A minibinder against a Mesorhizobium HD domain-containing protein

The target was an HD domain-containing protein from Mesorhizobium, and the sequence used may cover only one domain. Its site was a mostly helical surface, rich in arginine and lysine, with acidic and nonpolar side chains among them.

Target sequence: MNQALRDTKRLEQQTARRAGDALRGTSSVVPAFRPDGSAFDLVNPKAADIDFADMANALSKIARFNGIYRCGAYSVAQHSVMGADAIFRETGDSVLAGYFVLHDGHEYPFGDVTRPAVDLIQHWVAKLAAAANLDRPEFIDKLVHRAIGEVKRCIDLAIYEAAQLPDITRMPLYVRQVKDMDDRMLVAEALALFGPNADARCIPKGLKPPRITGAIEPWGAMKAEIAFLDRLERYLGIVVRAA

Starting minibinder, 94 residues: GLSEEQKKAFNKYGYAEEVLGYIELLSDDESVKSIEDYKSAMVEILSGGLYDFINFSDDEEEVDFFEEAVEYLLKELDKSGSEEEYKEAFEDAM

The two are predicted to dock like this:
Amino acid sequence: MNQALRDTKRLEQQTARRAGDALRGTSSVVPAFRPDGSAFDLVNPKAADIDFADMANALSKIARFNGIYRCGAYSVAQHSVMGADAIFRETGDSVLAGYFVLHDGHEYPFGDVTRPAVDLIQHWVAKLAAAANLDRPEFIDKLVHRAIGEVKRCIDLAIYEAAQLPDITRMPLYVRQVKDMDDRMLVAEALALFGPNADARCIPKGLKPPRITGAIEPWGAMKAEIAFLDRLERYLGIVVRAA
Amino acid sequence: GLSEEQKKAFNKYGYAEEVLGYIELLSDDESVKSIEDYKSAMVEILSGGLYDFINFSDDEEEVDFFEEAVEYLLKELDKSGSEEEYKEAFEDAM
Repeated sequence: MNQALRDTKRLEQQTARRAGDALRGTSSVVPAFRPDGSAFDLVNPKAADIDFADMANALSKIARFNGIYRCGAYSVAQHSVMGADAIFRETGDSVLAGYFVLHDGHEYPFGDVTRPAVDLIQHWVAKLAAAANLDRPEFIDKLVHRAIGEVKRCIDLAIYEAAQLPDITRMPLYVRQVKDMDDRMLVAEALALFGPNADARCIPKGLKPPRITGAIEPWGAMKAEIAFLDRLERYLGIVVRAA
Repeated sequence: GLSEEQKKAFNKYGYAEEVLGYIELLSDDESVKSIEDYKSAMVEILSGGLYDFINFSDDEEEVDFFEEAVEYLLKELDKSGSEEEYKEAFEDAM
């Protein structure tokens, strides 16, 4: 049996097992552009749809915090690299650092939706539900956050399969450690990008910034892309070759 | 069973109702052809909920209670021999 046939059967089986498959059924497609102009289906992402070169390139051009700071663009790729290196320094766990490299990978087809943007949309969903007399307050609370979670998780599962990694949720400690470092990186980033007057209401409370290698000064897109590709290889053994 | 704190954490954002809704949807889903398919789907649902809760909550004790609830529900899932058996176990835990 050739490799392509085995790969197809494995992907079909994995897709049939995910809860998203049961809920997505024969429902709609939500297309987004790939670099060649073809479509990526955001509802049903598959491992075969994941291209790590495209991920590195896209993430190097996506500015964190919606680019609102006055300095040059601080990319998702740079964030992923610096946080992964910090995790590796603190733990010595290359696989955990690899999960951090990938943790915002879902943004390469979906984009970076900031925490304030999600909170604002949630605020208005709650108001619209109230106006429609939907008396389901526990369900509506954090509904947008849960919906965004579903989007991210569907894409993340495809990314993990493409990277030959188990779903991170099989290791809840890894989920906590990635979240913790992501929050601690935000503390360091807020100080570097907005200065000592950064409003504390926009920053996770009670967290110590990580010790990072070098200053948080925005890298150019090419440097960020190359560094991201290097960490894919260094932490996960993922080797990407130029076409 | 679950403690009062575990139930409270699990239900903070209506997650018990959401999970019960998924249980109902899976019972009618033609792609779910065996108890093994059902269990795989339920593991994904509960694990995804834990993933989300860890990312939303700043309260470490609350996260611990939620994780404990998910662990209990996954153990009950592993013991269950049918979809109906698990639905009853889930409802009893809530």

All structures and effects on binding described here were computed, and none was measured.

In the starting model, the binder's third helix made much of the interface. Its E44 hydrogen-bonded to the target backbone at R18 and A19, while S47, L50, Y51 and I54 covered a target patch formed by I168, T169, P172, V175 and R176. Binder F56 lay against target H145 and R146, and Y13, in a binder loop, rested on target D141 and K142. Another loop placed binder D29 against target A22. Salt bridges joined binder E17 to target R136, binder E18 to target R146, and binder D64 and E67 to target R176. Each variant was made from, and compared with, the best design so far, called the parent.

S40E was predicted to improve binding. S40, in the binder's third helix, had no lasting contact with the target, whereas the glutamate formed a salt bridge with target R170. Its greater length and negative charge probably let it engage an arginine that serine could not reach. This variant became the parent.

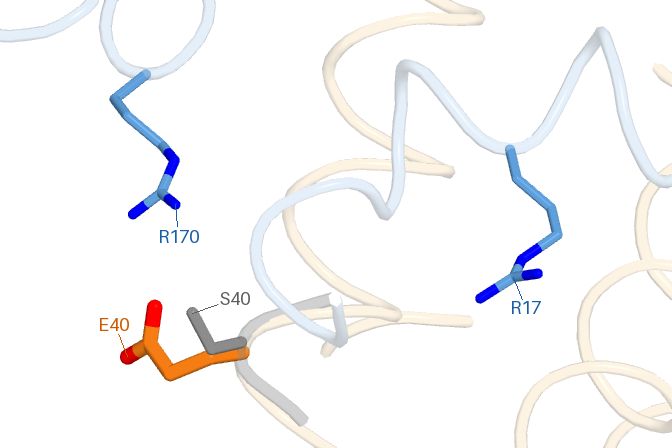
S40E is shown with the old side chain in gray, the new one in orange, and target R17 and R170 in blue. The close-ups each come from a single predicted structure, whose polar contacts are dashed; some don't hold up in repeat predictions, and the text doesn't count them.

L25M+E40A was computed to be unfavorable. Alanine removed the salt bridge to target R170, and M25, in the binder's second helix, only grazed target L23. Binder Y13 gained packing against target R146, but binder V43 and F56 lost theirs against target R170 and K142, respectively. Losing the glutamate was a plausible cause, although its effect could not be separated from that of the methionine. The parent was kept.

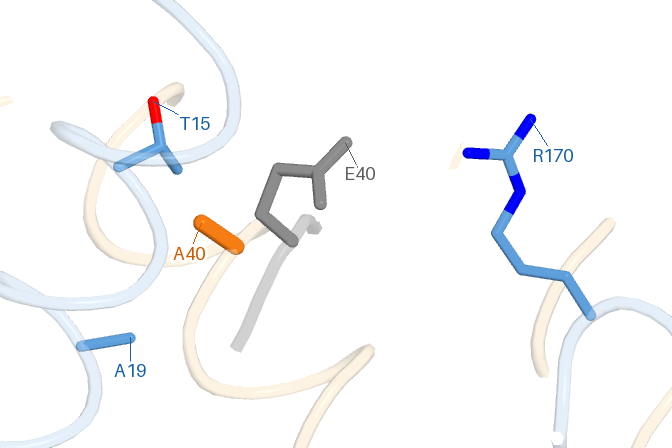
E40A is shown with target T15, A19 and R170.

Y13D was predicted to impair binding severely. The parent's tyrosine lay against target D141 and K142, but with aspartate in its place the binder could not be positioned reliably. The mutation removed a broad aromatic surface and put a negative charge where it would have faced target D141, and either change may have contributed. It was discarded.

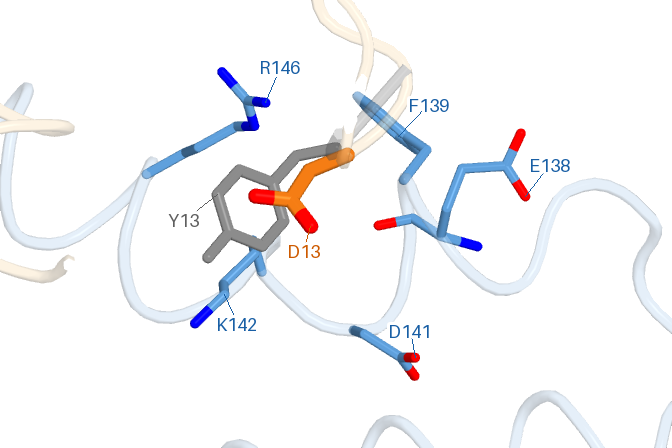
Y13D is shown with target E138, F139, D141, K142 and R146.

S31E was computed to be roughly neutral. Neither serine nor glutamate at this binder loop position held a contact with the target, and elsewhere binder F56 lost its packing against target K142. Extra negative charge without a partner apparently offered little, even against this basic site, and the parent retained S31.

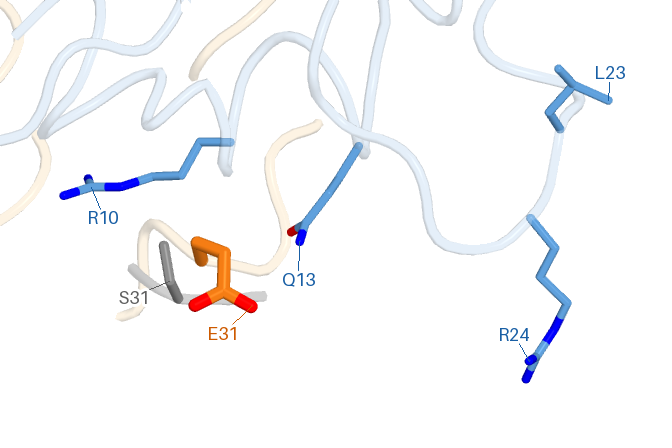
S31E is shown with target R10, Q13, L23 and R24.

Y13L+Y22K was computed to be strongly unfavorable and was dropped. In the parent, Y13 rested on target D141 and K142, and Y22, in the second helix, lightly touched target E150. The variant had no dependable placement, so its contacts were unknown. Leucine may have been a poor substitute for a flat ring, and lysine may have been repelled by the basic surface, but the pair did not show which mattered more.

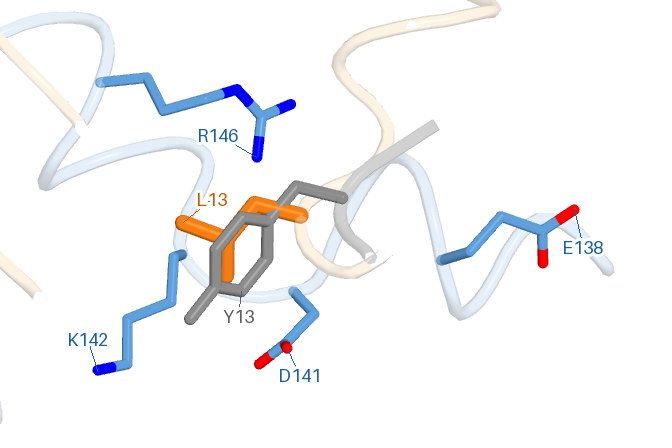
Y13L is shown with target E138, D141, K142 and R146.

I45V+F56Q, both in the binder's third helix, was predicted to impair binding. F56 had packed against target K142, H145 and R146, whereas glutamine only skimmed those residues and K179. V45 reached target L23, which I45 had not, and binder E44 gained contacts with target L23 and R24. Binder Y13 added a backbone hydrogen bond to target R146, while binder E40 and V43 lost hold of target R170. A phenyl ring suits histidine and the long carbon stems of lysine and arginine, so its loss may have outweighed the gains. The parent was unchanged.

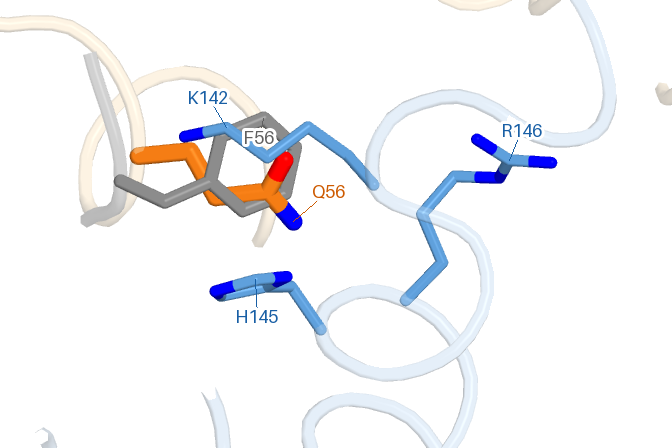
F56Q is shown with target K142, H145 and R146.

Y13D+D29S was predicted to impair binding greatly. It removed both the ring that lay on target D141 and K142 and a loop aspartate that, in this parent, formed a salt bridge with target R17. No trustworthy complex emerged, and the variant was set aside. Because Y13D alone had behaved similarly, the result said little about D29S.

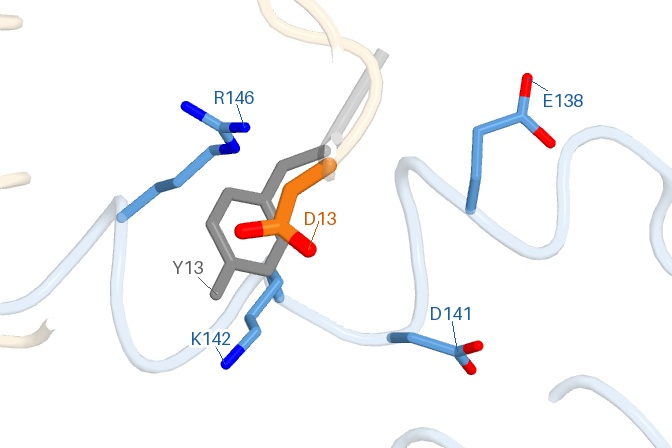
Y13D is shown with target E138, D141, K142 and R146.

V63R was computed to be highly unfavorable. V63, in the binder's fourth helix, had made glancing contact with target R176, and the arginine variant had no well-defined position on the target. Charge repulsion was a likely reason, since the new arginine would have faced target R176 and might also have competed for that residue's binder partners, D64 and E67. The mutation was not kept.

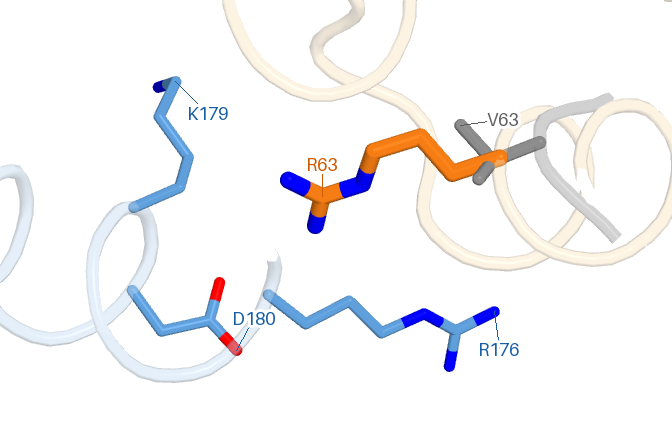
V63R is shown with target R176, K179 and D180.

L50P+E67K was predicted to impair binding sharply. Binder L50 had packed against target P172, and binder E67 had formed a salt bridge with target R176. The variant could not be placed with any certainty. Proline tends to break helices, and lysine reversed a charge that had complemented the arginine, so either mutation could have been responsible. Neither was carried forward.

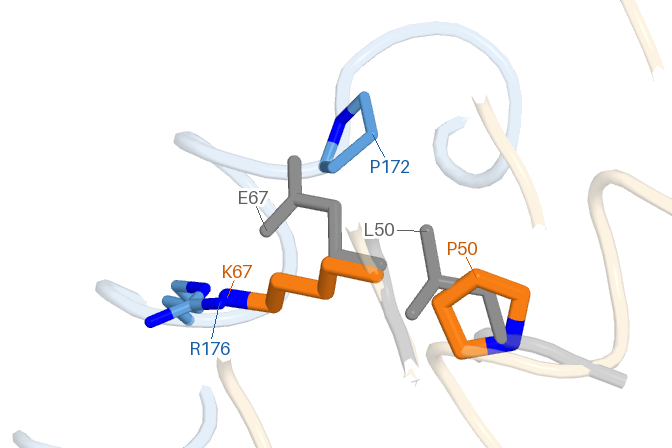
L50P+E67K is overlaid on the parent's pose, with target P172 and R176.

E44I+G48Y, in the binder's third helix, was computed to be unfavorable. E44 had lain against target A19, whereas isoleucine met target E12 and T15. G48 had only brushed target R153, while tyrosine packed against target R153 and T169 and hydrogen-bonded to the backbone of G149. The binder shifted, gaining contacts with target A19, A22 and R146 but losing those of its E40 and V43 with target R170 and of its F56 with target K142. Fitting a large ring in place of glycine may have displaced the helix at a cost the new contacts did not repay. The parent was retained.

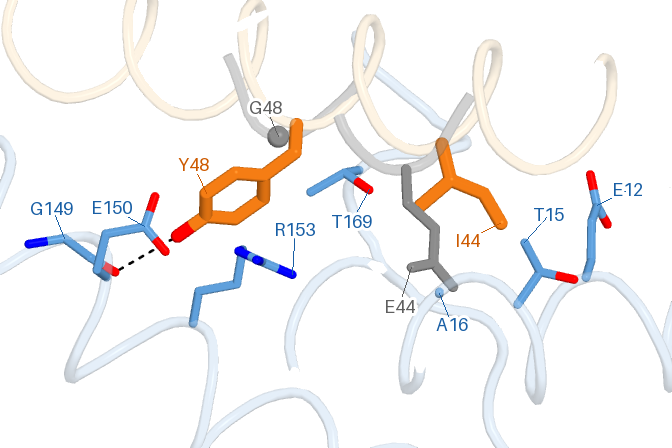
E44I+G48Y is shown with target E12, T15, A16, G149, E150, R153 and T169.

N55Q+V63I was predicted to improve binding. Binder Q55, like the asparagine before it, made only light contact with target V175 and K179. I63 packed against target R176, which valine had scarcely reached, and binder E60 gained a salt bridge to the same arginine. The contacts suggested that a slightly larger nonpolar side chain suited the stem of R176, although neither mutation was tested alone. Both entered the new parent.

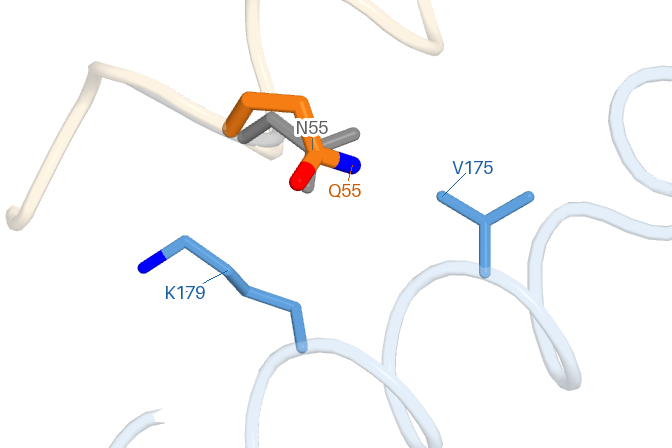
N55Q is shown with target V175 and K179.

G14N+S31W, both in binder loops, was computed to be very unfavorable and was rejected. N14 packed against target E138, which glycine had only grazed, and position 31 exchanged a faint contact with target A22 for an equally faint one with target R17. These contacts did not explain so large an effect. The loop may have needed glycine's backbone freedom, or the tryptophan may have been poorly accommodated.

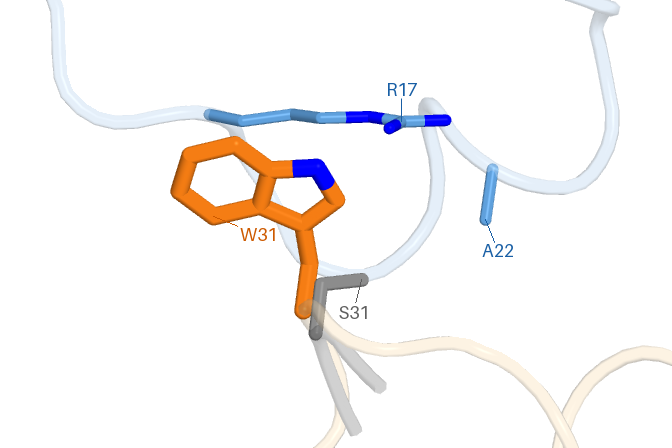
S31W is shown with target R17 and A22.

L25I+I45V was computed to be favorable. Neither original binder residue had held a target contact. Afterward, I25 lightly touched target A22 and V45 packed against target L23. Binder Y22 also settled against L23 and hydrogen-bonded to target E150, and binder Y13 gained a backbone hydrogen bond to target R146. These small changes in shape probably let the second and third helices fit more closely around the target leucine. V45 had made the same contact in I45V+F56Q, which pointed toward F56Q as that variant's liability without proving it. L25I+I45V became the parent.

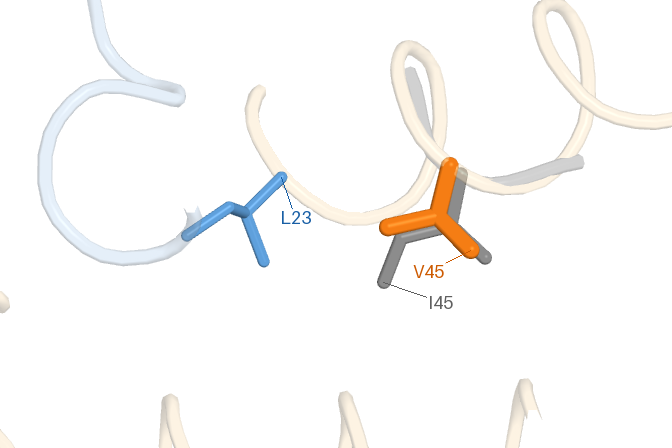
I45V is shown with target L23.

Y13D+S31E was predicted to impair binding. D13 still packed against target K142 but lacked the tyrosine's contacts with target D141 and R146. E31 formed a salt bridge with target R18, where serine had only skimmed target A22. Binder F56 left target K142 and R146 and met R115, and binder Q55 lost a backbone hydrogen bond to target K179. The penalty was milder than in the earlier Y13D variants, perhaps because of the different parent or the new salt bridge, but the variant was still not adopted.

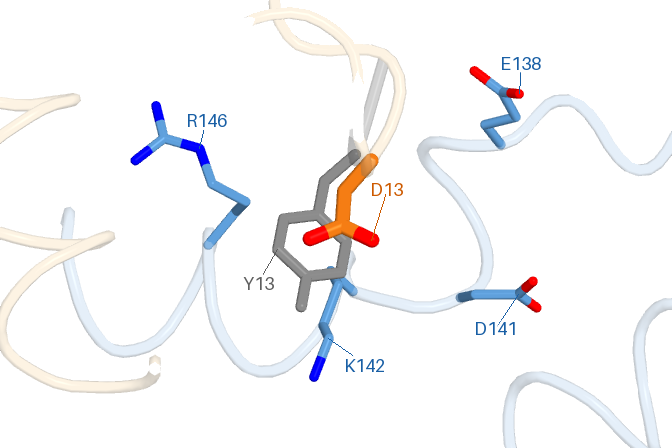
Y13D is shown alongside target E138, D141, K142 and R146.

Y13K+D64Q was computed to be strongly unfavorable. K13 retained packing only against target K142, and Q64 made no stable contact in place of the aspartate's salt bridge to target R176. The binder shifted, and its Y22, V43 and G48 lost contacts with target E150, R170 and R153, respectively. Weakening separate parts of the interface at once probably accounted for the size of the effect. The parent was kept.

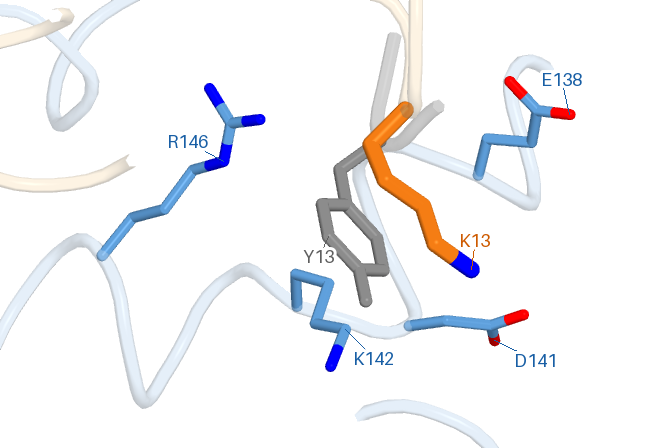
Y13K is shown with target E138, D141, K142 and R146.

The best design overall carried L25I+S40E+I45V+N55Q+V63I. Together these mutations were predicted to improve binding greatly over the start, and the interface was modelled with confidence.

Final sequence: GLSEEQKKAFNKYGYAEEVLGYIEILSDDESVKSIEDYKEAMVEVLSGGLYDFIQFSDDEEEIDFFEEAVEYLLKELDKSGSEEEYKEAFEDAM

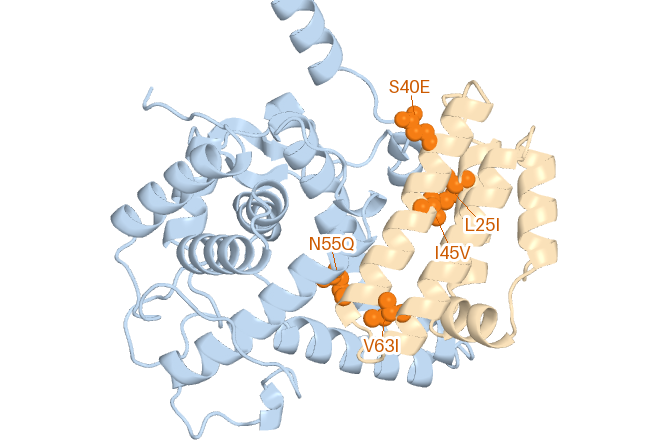
The final complex is shown with the target in pale blue, the binder in pale orange, and side chains that differ from the start as orange spheres.

The predictions favored a binder with aromatic residues at positions 13 and 56, lying against target D141, K142, H145 and R146. Every variant that replaced either ring was computed to be unfavorable, though only Y13D was tested alone. They also favored modest nonpolar side chains near target A22 and L23, namely binder I25 and V45, with binder Y22 and L26 packing alongside. In the final model, binder V43, S47, L50, Y51, I54 and Q55 covered the target helix from I168 to K179, although most of these positions were never varied.

Against the target's arginines, the predictions favored well-placed acids supported by nonpolar packing, most clearly binder D64, E67 and I63 around target R176. Binder E17, E18, E44 and D52 paired with target R136, R146, R24 and R153, respectively. Glutamate at binder position 40 was favorable when introduced, but its salt bridge to target R170 was not among the final contacts. The changes to avoid, on these predictions, were loss of the aromatic rings and positive charge facing target R176. On the weaker evidence of paired mutations, they also included removal of the acids around that arginine, proline in the third helix, and larger residues in place of binder G14 and G48.